Nanobody design against a Campylobacter BspA family protein

The site on this BspA family leucine-rich repeat surface protein from Campylobacter sp. posed a mixed chemical problem. It consisted mostly of loops, where exposed backbone and charged side chains lay beside hydrophobic groups. A binder had to cover the nonpolar surface while replacing the hydrogen bonds that the polar groups would otherwise make with water. None of these nanobodies was made or assayed, and all structures and binding effects were predicted.

Target sequence, possibly a single domain: MDTSAITDMSNLFLRAKRTNFSGIESWDTSNVITMEGMFARCTRFNIPIRCWNVNSIENMESMFNGAKIFNQSLDKWRPVNLKN

Starting nanobody: QVQLQESGGGLVQAGGSLRLSCAASGSTSSLNLVGWYRQAPGKQRELVAVIYEENTLYADSVKGRFTISRDNAKNTVYLQMDSLRPEDTAVYYCNAILDDGTEDEYWGQGTQVTVSS

Predicted structure:
């Protein structure tokens, strides 16, 4: 899926119950401004998103709140525009 | 063989509405991640809307005018297009991943939407 023009990914997987996340690790996130709540209460999510470009993101509030099994490194993330 | 089929395209006056449908055939698996794309003449194909379970996202150009939705009983995804403008003229394509344990992407053949001024 070509996400290169998407700026708002808020709540896209909020409370998601399914386990197939469709190769989202390869999404172009470089123009995304908000991921607020994107994986909130997404209890089956554990996809390696370490390489996502988060430089444009201003809001990550509650992004992983209740993502109970999520255990991936975010050490490459440089959210230099983060406000929340 | 899995096939996606779009329907509901046509000619409409500016300010009008259309509803597109996308349904899968050749599988009993539920539609999982579903996107609508559009391609205007001479332009790159662009993503306009996505649905995953009950959750949605939209491109900035269509926010507030387009609504993506799903009917799980019919295994069908819809794109309601309101307040149509001539610049919405394009071939609209459905793209989906099914809930079948694969990451295979499927595409429809497209449906033409033409908005006259």
């Amino acid at each position: 899926m070509d996400t290169s023009a998407i700026t708002d990914m808020s709540n896209l997987f909020l409370r998601a119950k399914r386990t197939n996340f469709s190769g989202i690790e390869s999404w172009d996130t470089s123009n995304v401004i908000t991921m607020e709540g994107m994986f909130a209460r997404c209890t089956r999510f554990n996809i390696p998103i370490r390489c996502w470009n988060v430089n444009s993101i201003e809001n990550m509030e509650s992004m992983f709140n209740g993502a109970k099994i999520f255990n991936q490194s975010l050490d490459k993330w440089r959210p230099v525009n983060l406000k929340n | 063989q899995v096939q996606l089929q779009e329907s509901g395209g046509g000619l409409v006056q500016a300010g009008g509405s259309l509803r597109l449908s996308c349904a899968a055939s050749g599988s009993t698996s539920s539609l999982n991640l579903v996107g609508w794309y559009r391609q205007a003449p001479g332009k790159q194909r662009e993503l306009v809307a996505v649905i995953y379970e009950e959750n949605t996202l939209y491109a900035d150009s269509v926010k507030g005018r387009f609504t993506i939705s799903r009917d799980n009983a019919k295994n069908t995804v819809y794109l309601q297009m309101d307040s149509l403008r001539p610049e919405d003229t394009a071939v609209y394509y459905c793209n989906a991943i099914l809930d079948d344990g694969t990451e295979d992407e499927y595409w429809g053949q497209g449906t033409q939407v033409t908005v006259s001024s």

Numbering runs sequentially along each chain and follows no antibody scheme. In the starting model, the binder's Leu33, Leu47 and Val50 gathered around target Met1, its CDR2 lay along the target stretch from Asn11 to Phe21, and its CDR3 reached target Asn20. Each candidate carried one mutation and was compared with the reference, the best design up to that point.

Candidate 1. The binding outlook for E103R, in CDR3, was likely positive. The glutamate had made no lasting contact, whereas the arginine lay against target Ser22 and formed a salt bridge with target Glu25. Binder Ile97 also settled against target Asn20, while binder Glu53 lost its packing on target Lys17. A long, positive side chain probably suited this acidic spot, and the candidate became the reference.

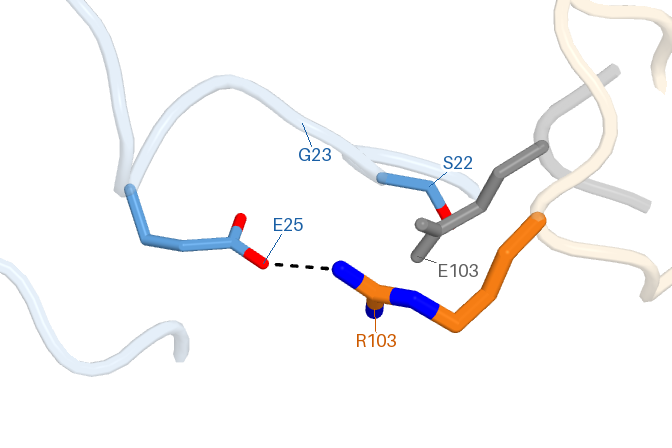
E103R beside target Ser22, Gly23 and Glu25, with the old side chain gray, the new one orange and the target's residues blue. In every panel, a dashed line is a polar contact in that particular model; the text counts only contacts that most of the models share.

Candidate 2. The predicted outcome of E53D, in CDR2, was a loss of binding. Glu53 had rested on target Ala16 and Arg18 and hydrogen-bonded to the backbone of Lys17 and Arg18. Aspartate, one carbon shorter, gained a salt bridge with Arg18 but gave up the Ala16 contact and the Arg18 backbone bond. Reach seemed to matter more than the added charge pair, and the mutation was dropped.

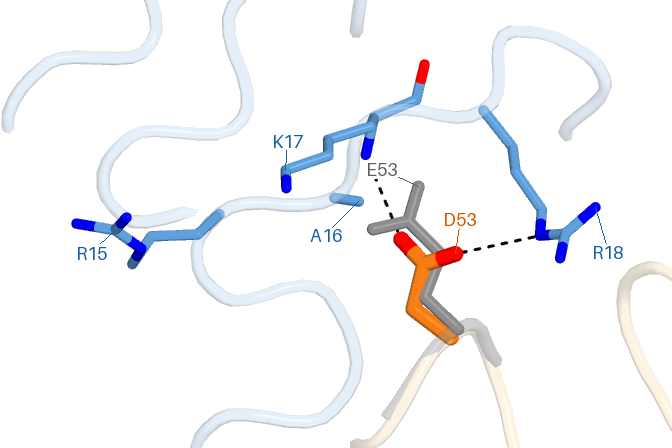
E53D with target Arg15, Ala16, Lys17 and Arg18.

Candidate 3. I97F, in CDR3, was predicted to be inconsequential. Isoleucine had packed against target Asn20 and Ser22, and the ring only grazed Ser22. Binder Asn32 and Asp99 picked up polar contacts with target Arg18. These small polar neighbors apparently offered little to an aromatic group, so Ile97 stayed.

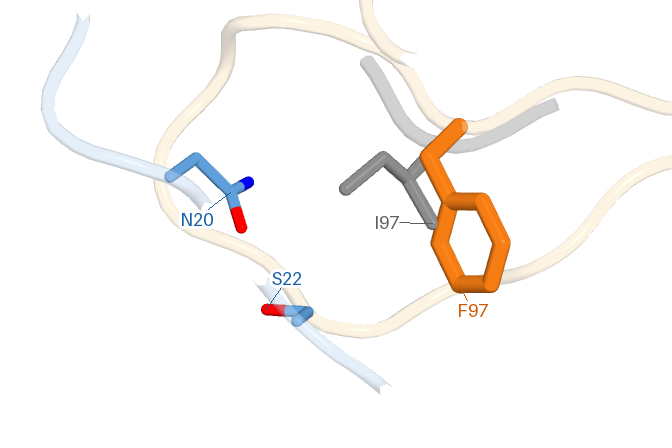
I97F near target Asn20 and Ser22.

Candidate 4. The model suggested that Y52R, in CDR2, greatly loosened binding. The tyrosine had fitted among target Phe13, Ala16, Arg18 and Phe21 while hydrogen-bonding to the Asn20 backbone. With arginine, no reliable binding pose emerged. Putting a positive charge into largely nonpolar surroundings, next to target Arg18, was a plausible cause. Tyrosine was kept.

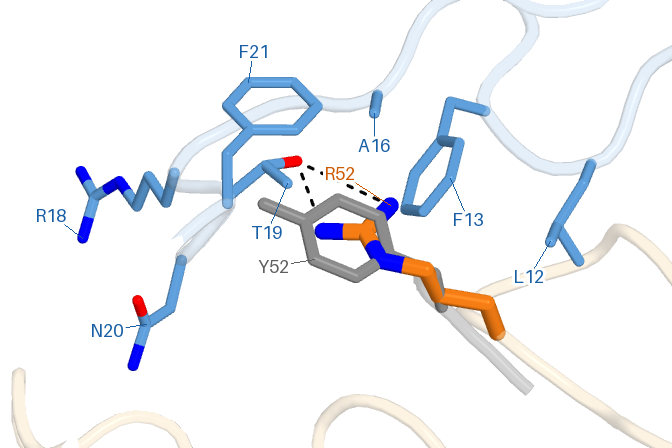
Y52R among target Phe13, Ala16, Arg18, Asn20 and Phe21.

Candidate 5. For N95W, at the base of CDR3, the predicted binding outlook was strongly negative. Asparagine had only brushed target Met1, and the tryptophan variant could not be placed on the target with confidence. There may have been no room for an indole beside the residues already surrounding Met1. The mutation was discarded.

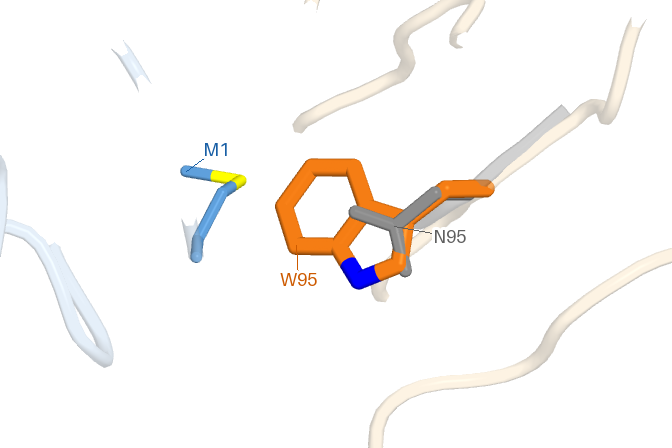
N95W next to target Met1.

Candidate 6. L98F, in CDR3, brought no real change in computed binding. Both residues hydrogen-bonded to target Asn20 through their own backbone, which probably made the side chain unimportant. Elsewhere, new polar contacts with target Arg18 came with some lost packing by binder Tyr52 and Ile97. The reference was unchanged.

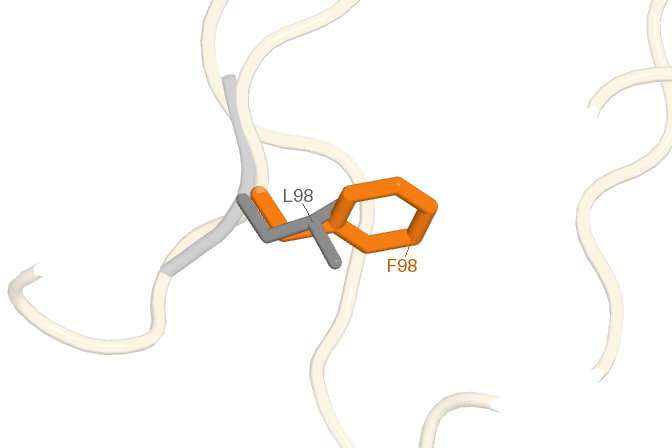
L98F, with no target residue near enough to be drawn.

Candidate 7. The computed verdict on N32S, in CDR1, was detrimental. The asparagine had hydrogen-bonded to the backbone of target Asn20, while serine made only glancing contact with Arg18 and Asn20. Serine was presumably too short to keep the bond. A new salt bridge from binder Asp99 to target Arg18 did not make up the difference, and Asn32 was retained.

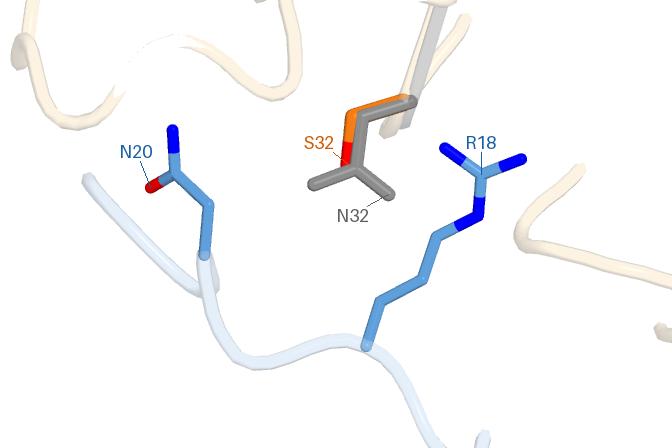
N32S beside target Arg18 and Asn20.

Candidate 8. Modeling suggested that L33R, in CDR1, left binding about the same. Like leucine, arginine packed against target Met1 and Trp27, and it added a hydrogen bond to the Ser22 backbone. Its flexible carbon chain could apparently stand in for leucine, with the new bond perhaps offsetting the cost of partly burying a charge. It was not adopted.

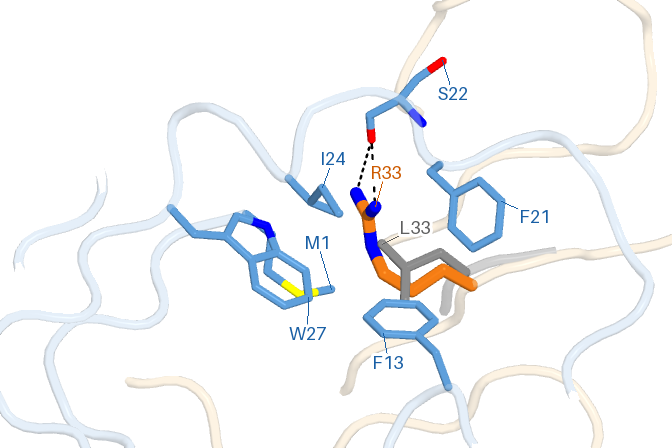
L33R with target Met1, Phe13, Phe21, Ser22 and Trp27.

Candidate 9. The modeled outlook for G35I, in CDR1, was a steep fall in binding. Glycine had scarcely met target Met1, and isoleucine packed directly against it. However, binder Leu47 and Val50 both lost Met1, although binder Asn95 gained it. The added side chain seemed to fill space that the methionine needed to reach its original partners. Gly35 stayed.

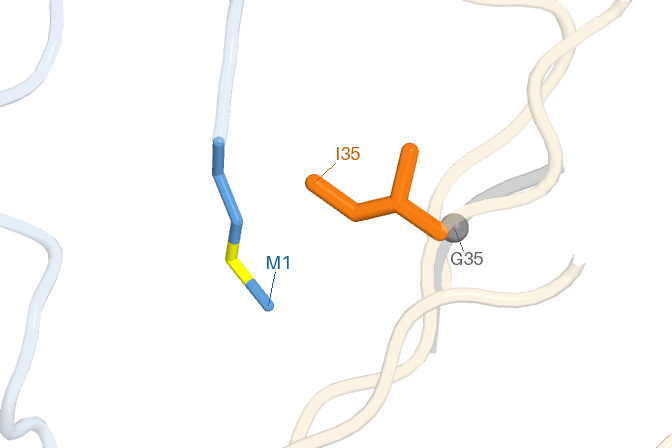
G35I next to target Met1.

Candidate 10. The predicted result of N55V, in CDR2, was a large loss of binding. Asn55 had rested on target Leu12 and hydrogen-bonded to the backbone of Asn11, Leu12 and Leu14. The valine variant had no dependable pose. A hydrocarbon side chain cannot supply those bonds, which likely left the target's loop without a polar partner. The mutation was rejected.

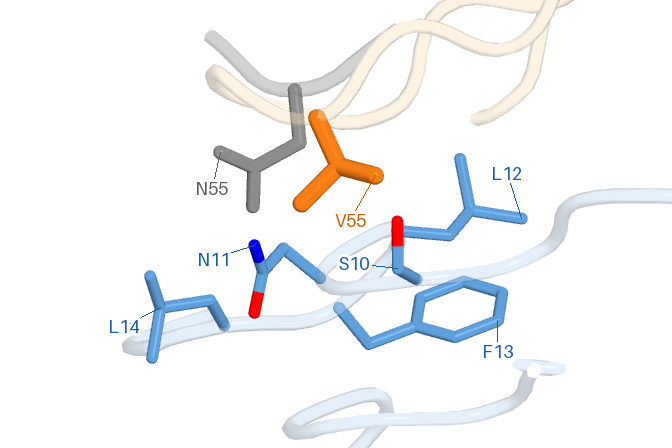
N55V laid onto the earlier design's pose, beside target Asn11, Leu12, Phe13 and Leu14.

Candidate 11. E105I, in CDR3, was predicted to be highly detrimental. Glu105 had hydrogen-bonded to the backbone of target Met1 in the starting model, though it only skimmed that residue in the reference. Isoleucine packed on target Ser22 instead, while binder Leu33 and Leu47 lost Met1 and binder Tyr37 lost its bond to the target Asp2 backbone. The glutamate may have helped position the start of the target chain, and it was kept.

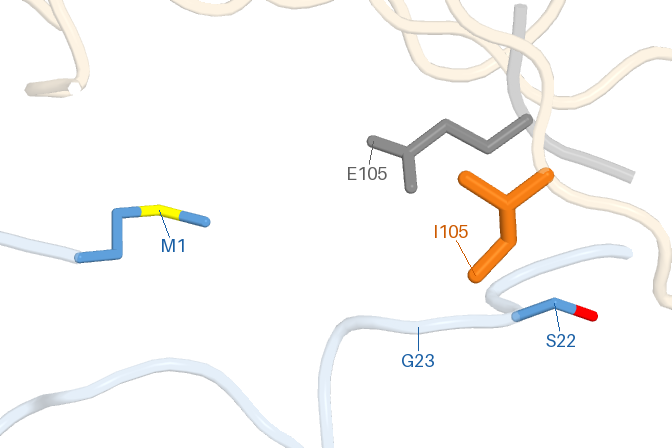
E105I with target Met1, Ser22 and Gly23.

Candidate 12. The modeled complex indicated that G35S sharply weakened binding. Where glycine had lightly touched target Met1, serine made no stable contact. Binder Leu33 and Val50 came away from Met1, and binder Leu47 from target Asp2. Since a small polar group disturbed this region as isoleucine had, the likely requirement was empty space. The reference stood.

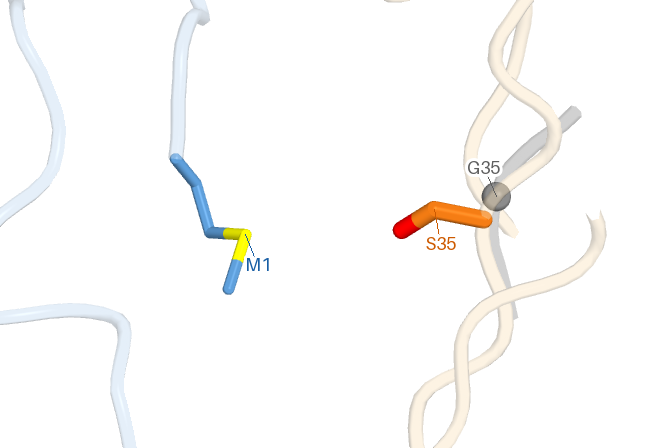
G35S next to target Met1.

Candidate 13. The binding outlook for R103Y was likely negative. Tyrosine kept the contact with target Ser22 and added one with Asn20, but the salt bridge to Glu25 disappeared, along with some packing by binder Tyr37, Tyr52 and Ile97. Arginine had now outperformed both an acidic and an aromatic residue, which pointed to its positive charge as the useful feature. It remained in place.

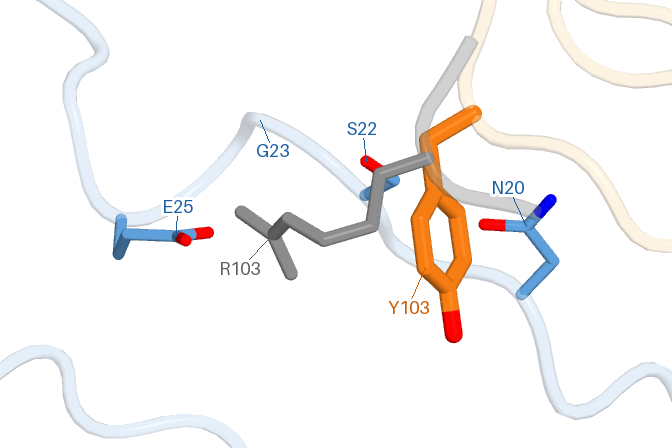
R103Y near target Asn20, Ser22, Gly23 and Glu25.

Candidate 14. The expected outcome of S30N, in CDR1, was essentially unchanged binding. Serine and asparagine each just grazed target Arg18, and no other contacts changed. The position seemed too peripheral for a modest polar swap to matter, and serine was kept.

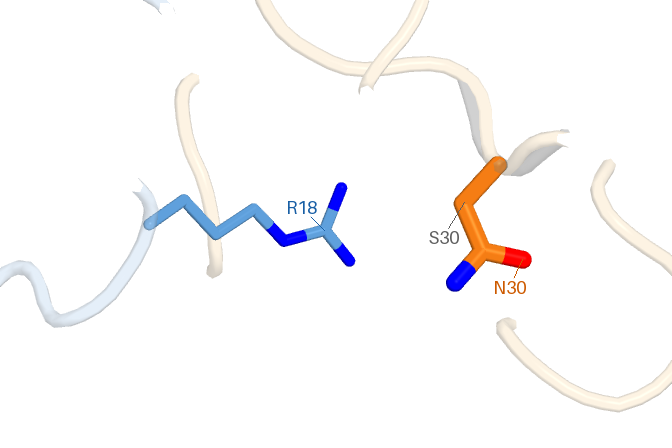
S30N beside target Arg18.

Candidate 15. The computed effect of I97V was negligible. Valine gave up the isoleucine's packing on target Asn20 and Ser22, keeping only a faint touch on Asn20, and a few contacts shifted elsewhere. With both a larger and a smaller residue tolerated, packing at this position appeared to contribute little. The mutation was not carried forward.

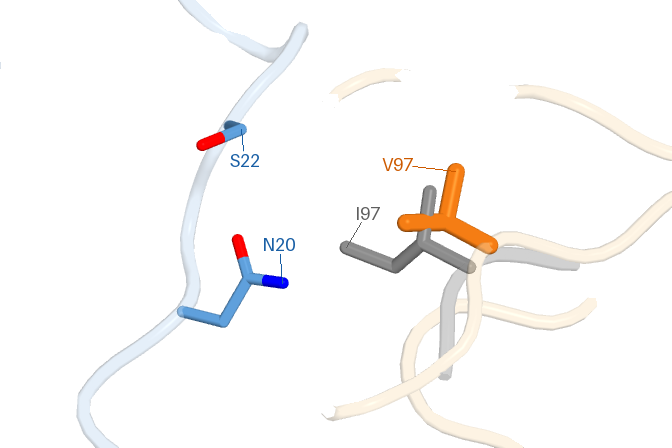
I97V near target Asn20 and Ser22.

Candidate 16. The model suggested that G101D, in CDR3, tightened binding. Glycine had been in marginal contact with target Asn20, and aspartate had no persistent partner on the target. The gains lay nearby: binder Asn32 hydrogen-bonded to target Arg18, binder Asp99 formed a salt bridge with it, and the backbone of binder Asp100 bonded to target Asn20. The Arg18 contacts had also appeared in candidates that brought no benefit, so they could not explain the result alone. Replacing a flexible glycine may have steadied the loop. This candidate, carrying E103R and G101D, became the reference.

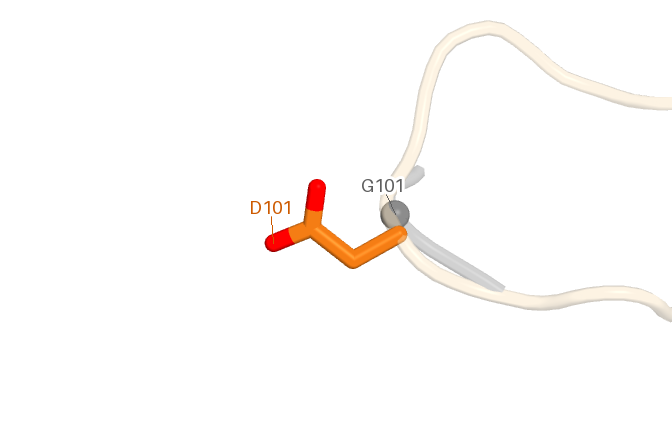
G101D, with no target residue close enough to be shown.

Candidate 17. The predicted binding outlook for L33F was very poor. Leucine had nestled against target Met1 and Trp27, but phenylalanine yielded no credible complex. Because arginine had been tolerated, shape was a likelier problem than hydrophobicity: a broad, rigid ring could not bend to fit as a flexible chain could. Leu33 was retained.

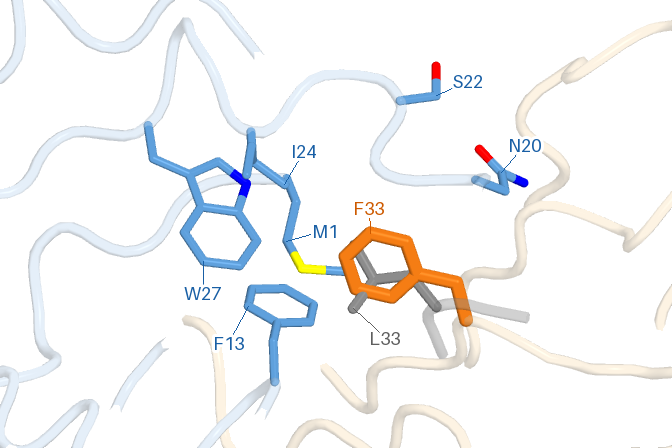
L33F among target Met1, Phe13, Ser22, Ile24 and Trp27.

Candidate 18. G35Y led to a major loss of predicted binding. In place of glycine's slight contact with target Met1, tyrosine packed on target Ser22 and Trp27 and hydrogen-bonded to the Phe21 backbone. The pose shifted, however, and binder Leu31 and Asn32 lost their hydrogen bonds to the target's Arg18 and Asn20 region. The new contacts seemed to come from forcing a different fit, again suggesting no room for a side chain. Glycine stayed.

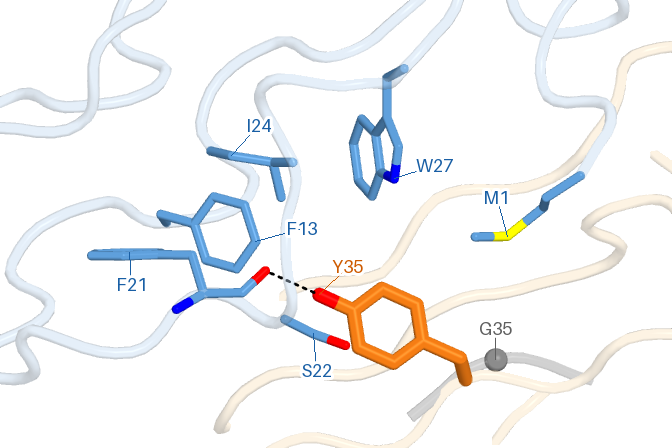
G35Y with target Met1, Phe21, Ser22 and Trp27.

Candidate 19. The computed verdict on N55L was severely detrimental. In the reference, Asn55 lay on target Leu12 and hydrogen-bonded to the backbone of Leu12 and Leu14. With leucine, as with valine, the model found no convincing pose. Leucine is close to asparagine in size, so the missing amide was the probable cause. The mutation was set aside.

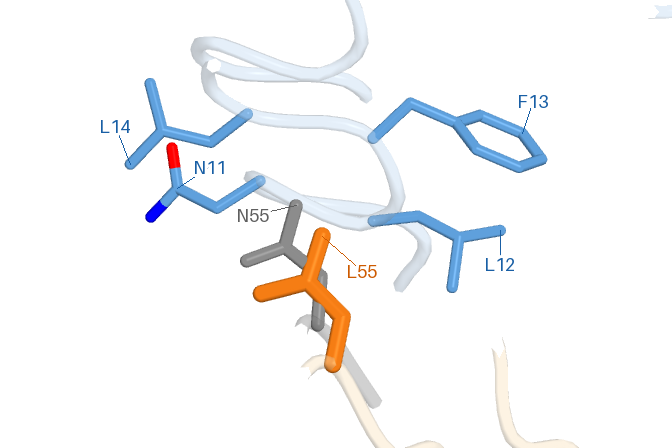
N55L beside target Asn11, Leu12, Phe13 and Leu14.

The best design overall was candidate 16, which combined E103R and G101D. Its interface was modeled with confidence, and its predicted binding was far better than that of the starting nanobody.

Final nanobody: QVQLQESGGGLVQAGGSLRLSCAASGSTSSLNLVGWYRQAPGKQRELVAVIYEENTLYADSVKGRFTISRDNAKNTVYLQMDSLRPEDTAVYYCNAILDDDTRDEYWGQGTQVTVSS

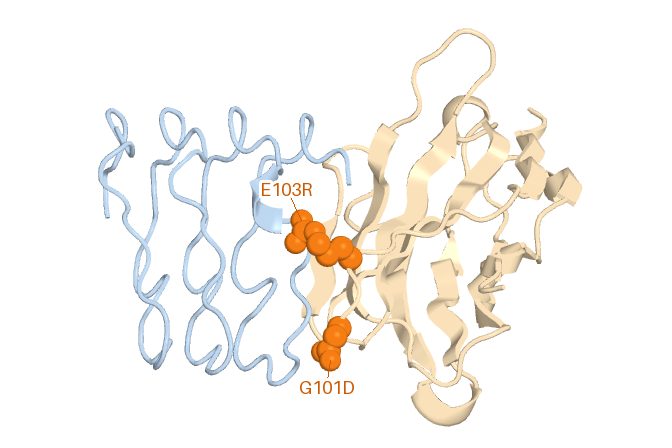
The whole final complex, with the target pale blue, the binder pale orange and the side chains changed by E103R and G101D as orange spheres.

The predictions favored a binder that left room for target Met1. That meant glycine at binder position 35, no bulky ring at 95, a non-aromatic chain such as leucine at 33, and glutamate over isoleucine at 105. Binder Tyr37, Leu47 and Val50 completed this enclosure, though they were never varied. Against the target's Phe13 and Phe21, tyrosine at 52 was strongly preferred to arginine.

Along the target's exposed backbone, the predictions favored polar side chains with enough reach: Asn55 for Leu12 and Leu14, Glu53 for Lys17 and Arg18, and Asn32 for Asn20. In CDR3 they favored arginine at 103, facing target Glu25, and aspartate at 101, probably for an indirect effect. Positions 30, 97 and 98 tolerated the mutations tried. The changes to avoid were crowding Met1, placing a positive charge at 52, and shortening the backbone-binding side chains or making them nonpolar.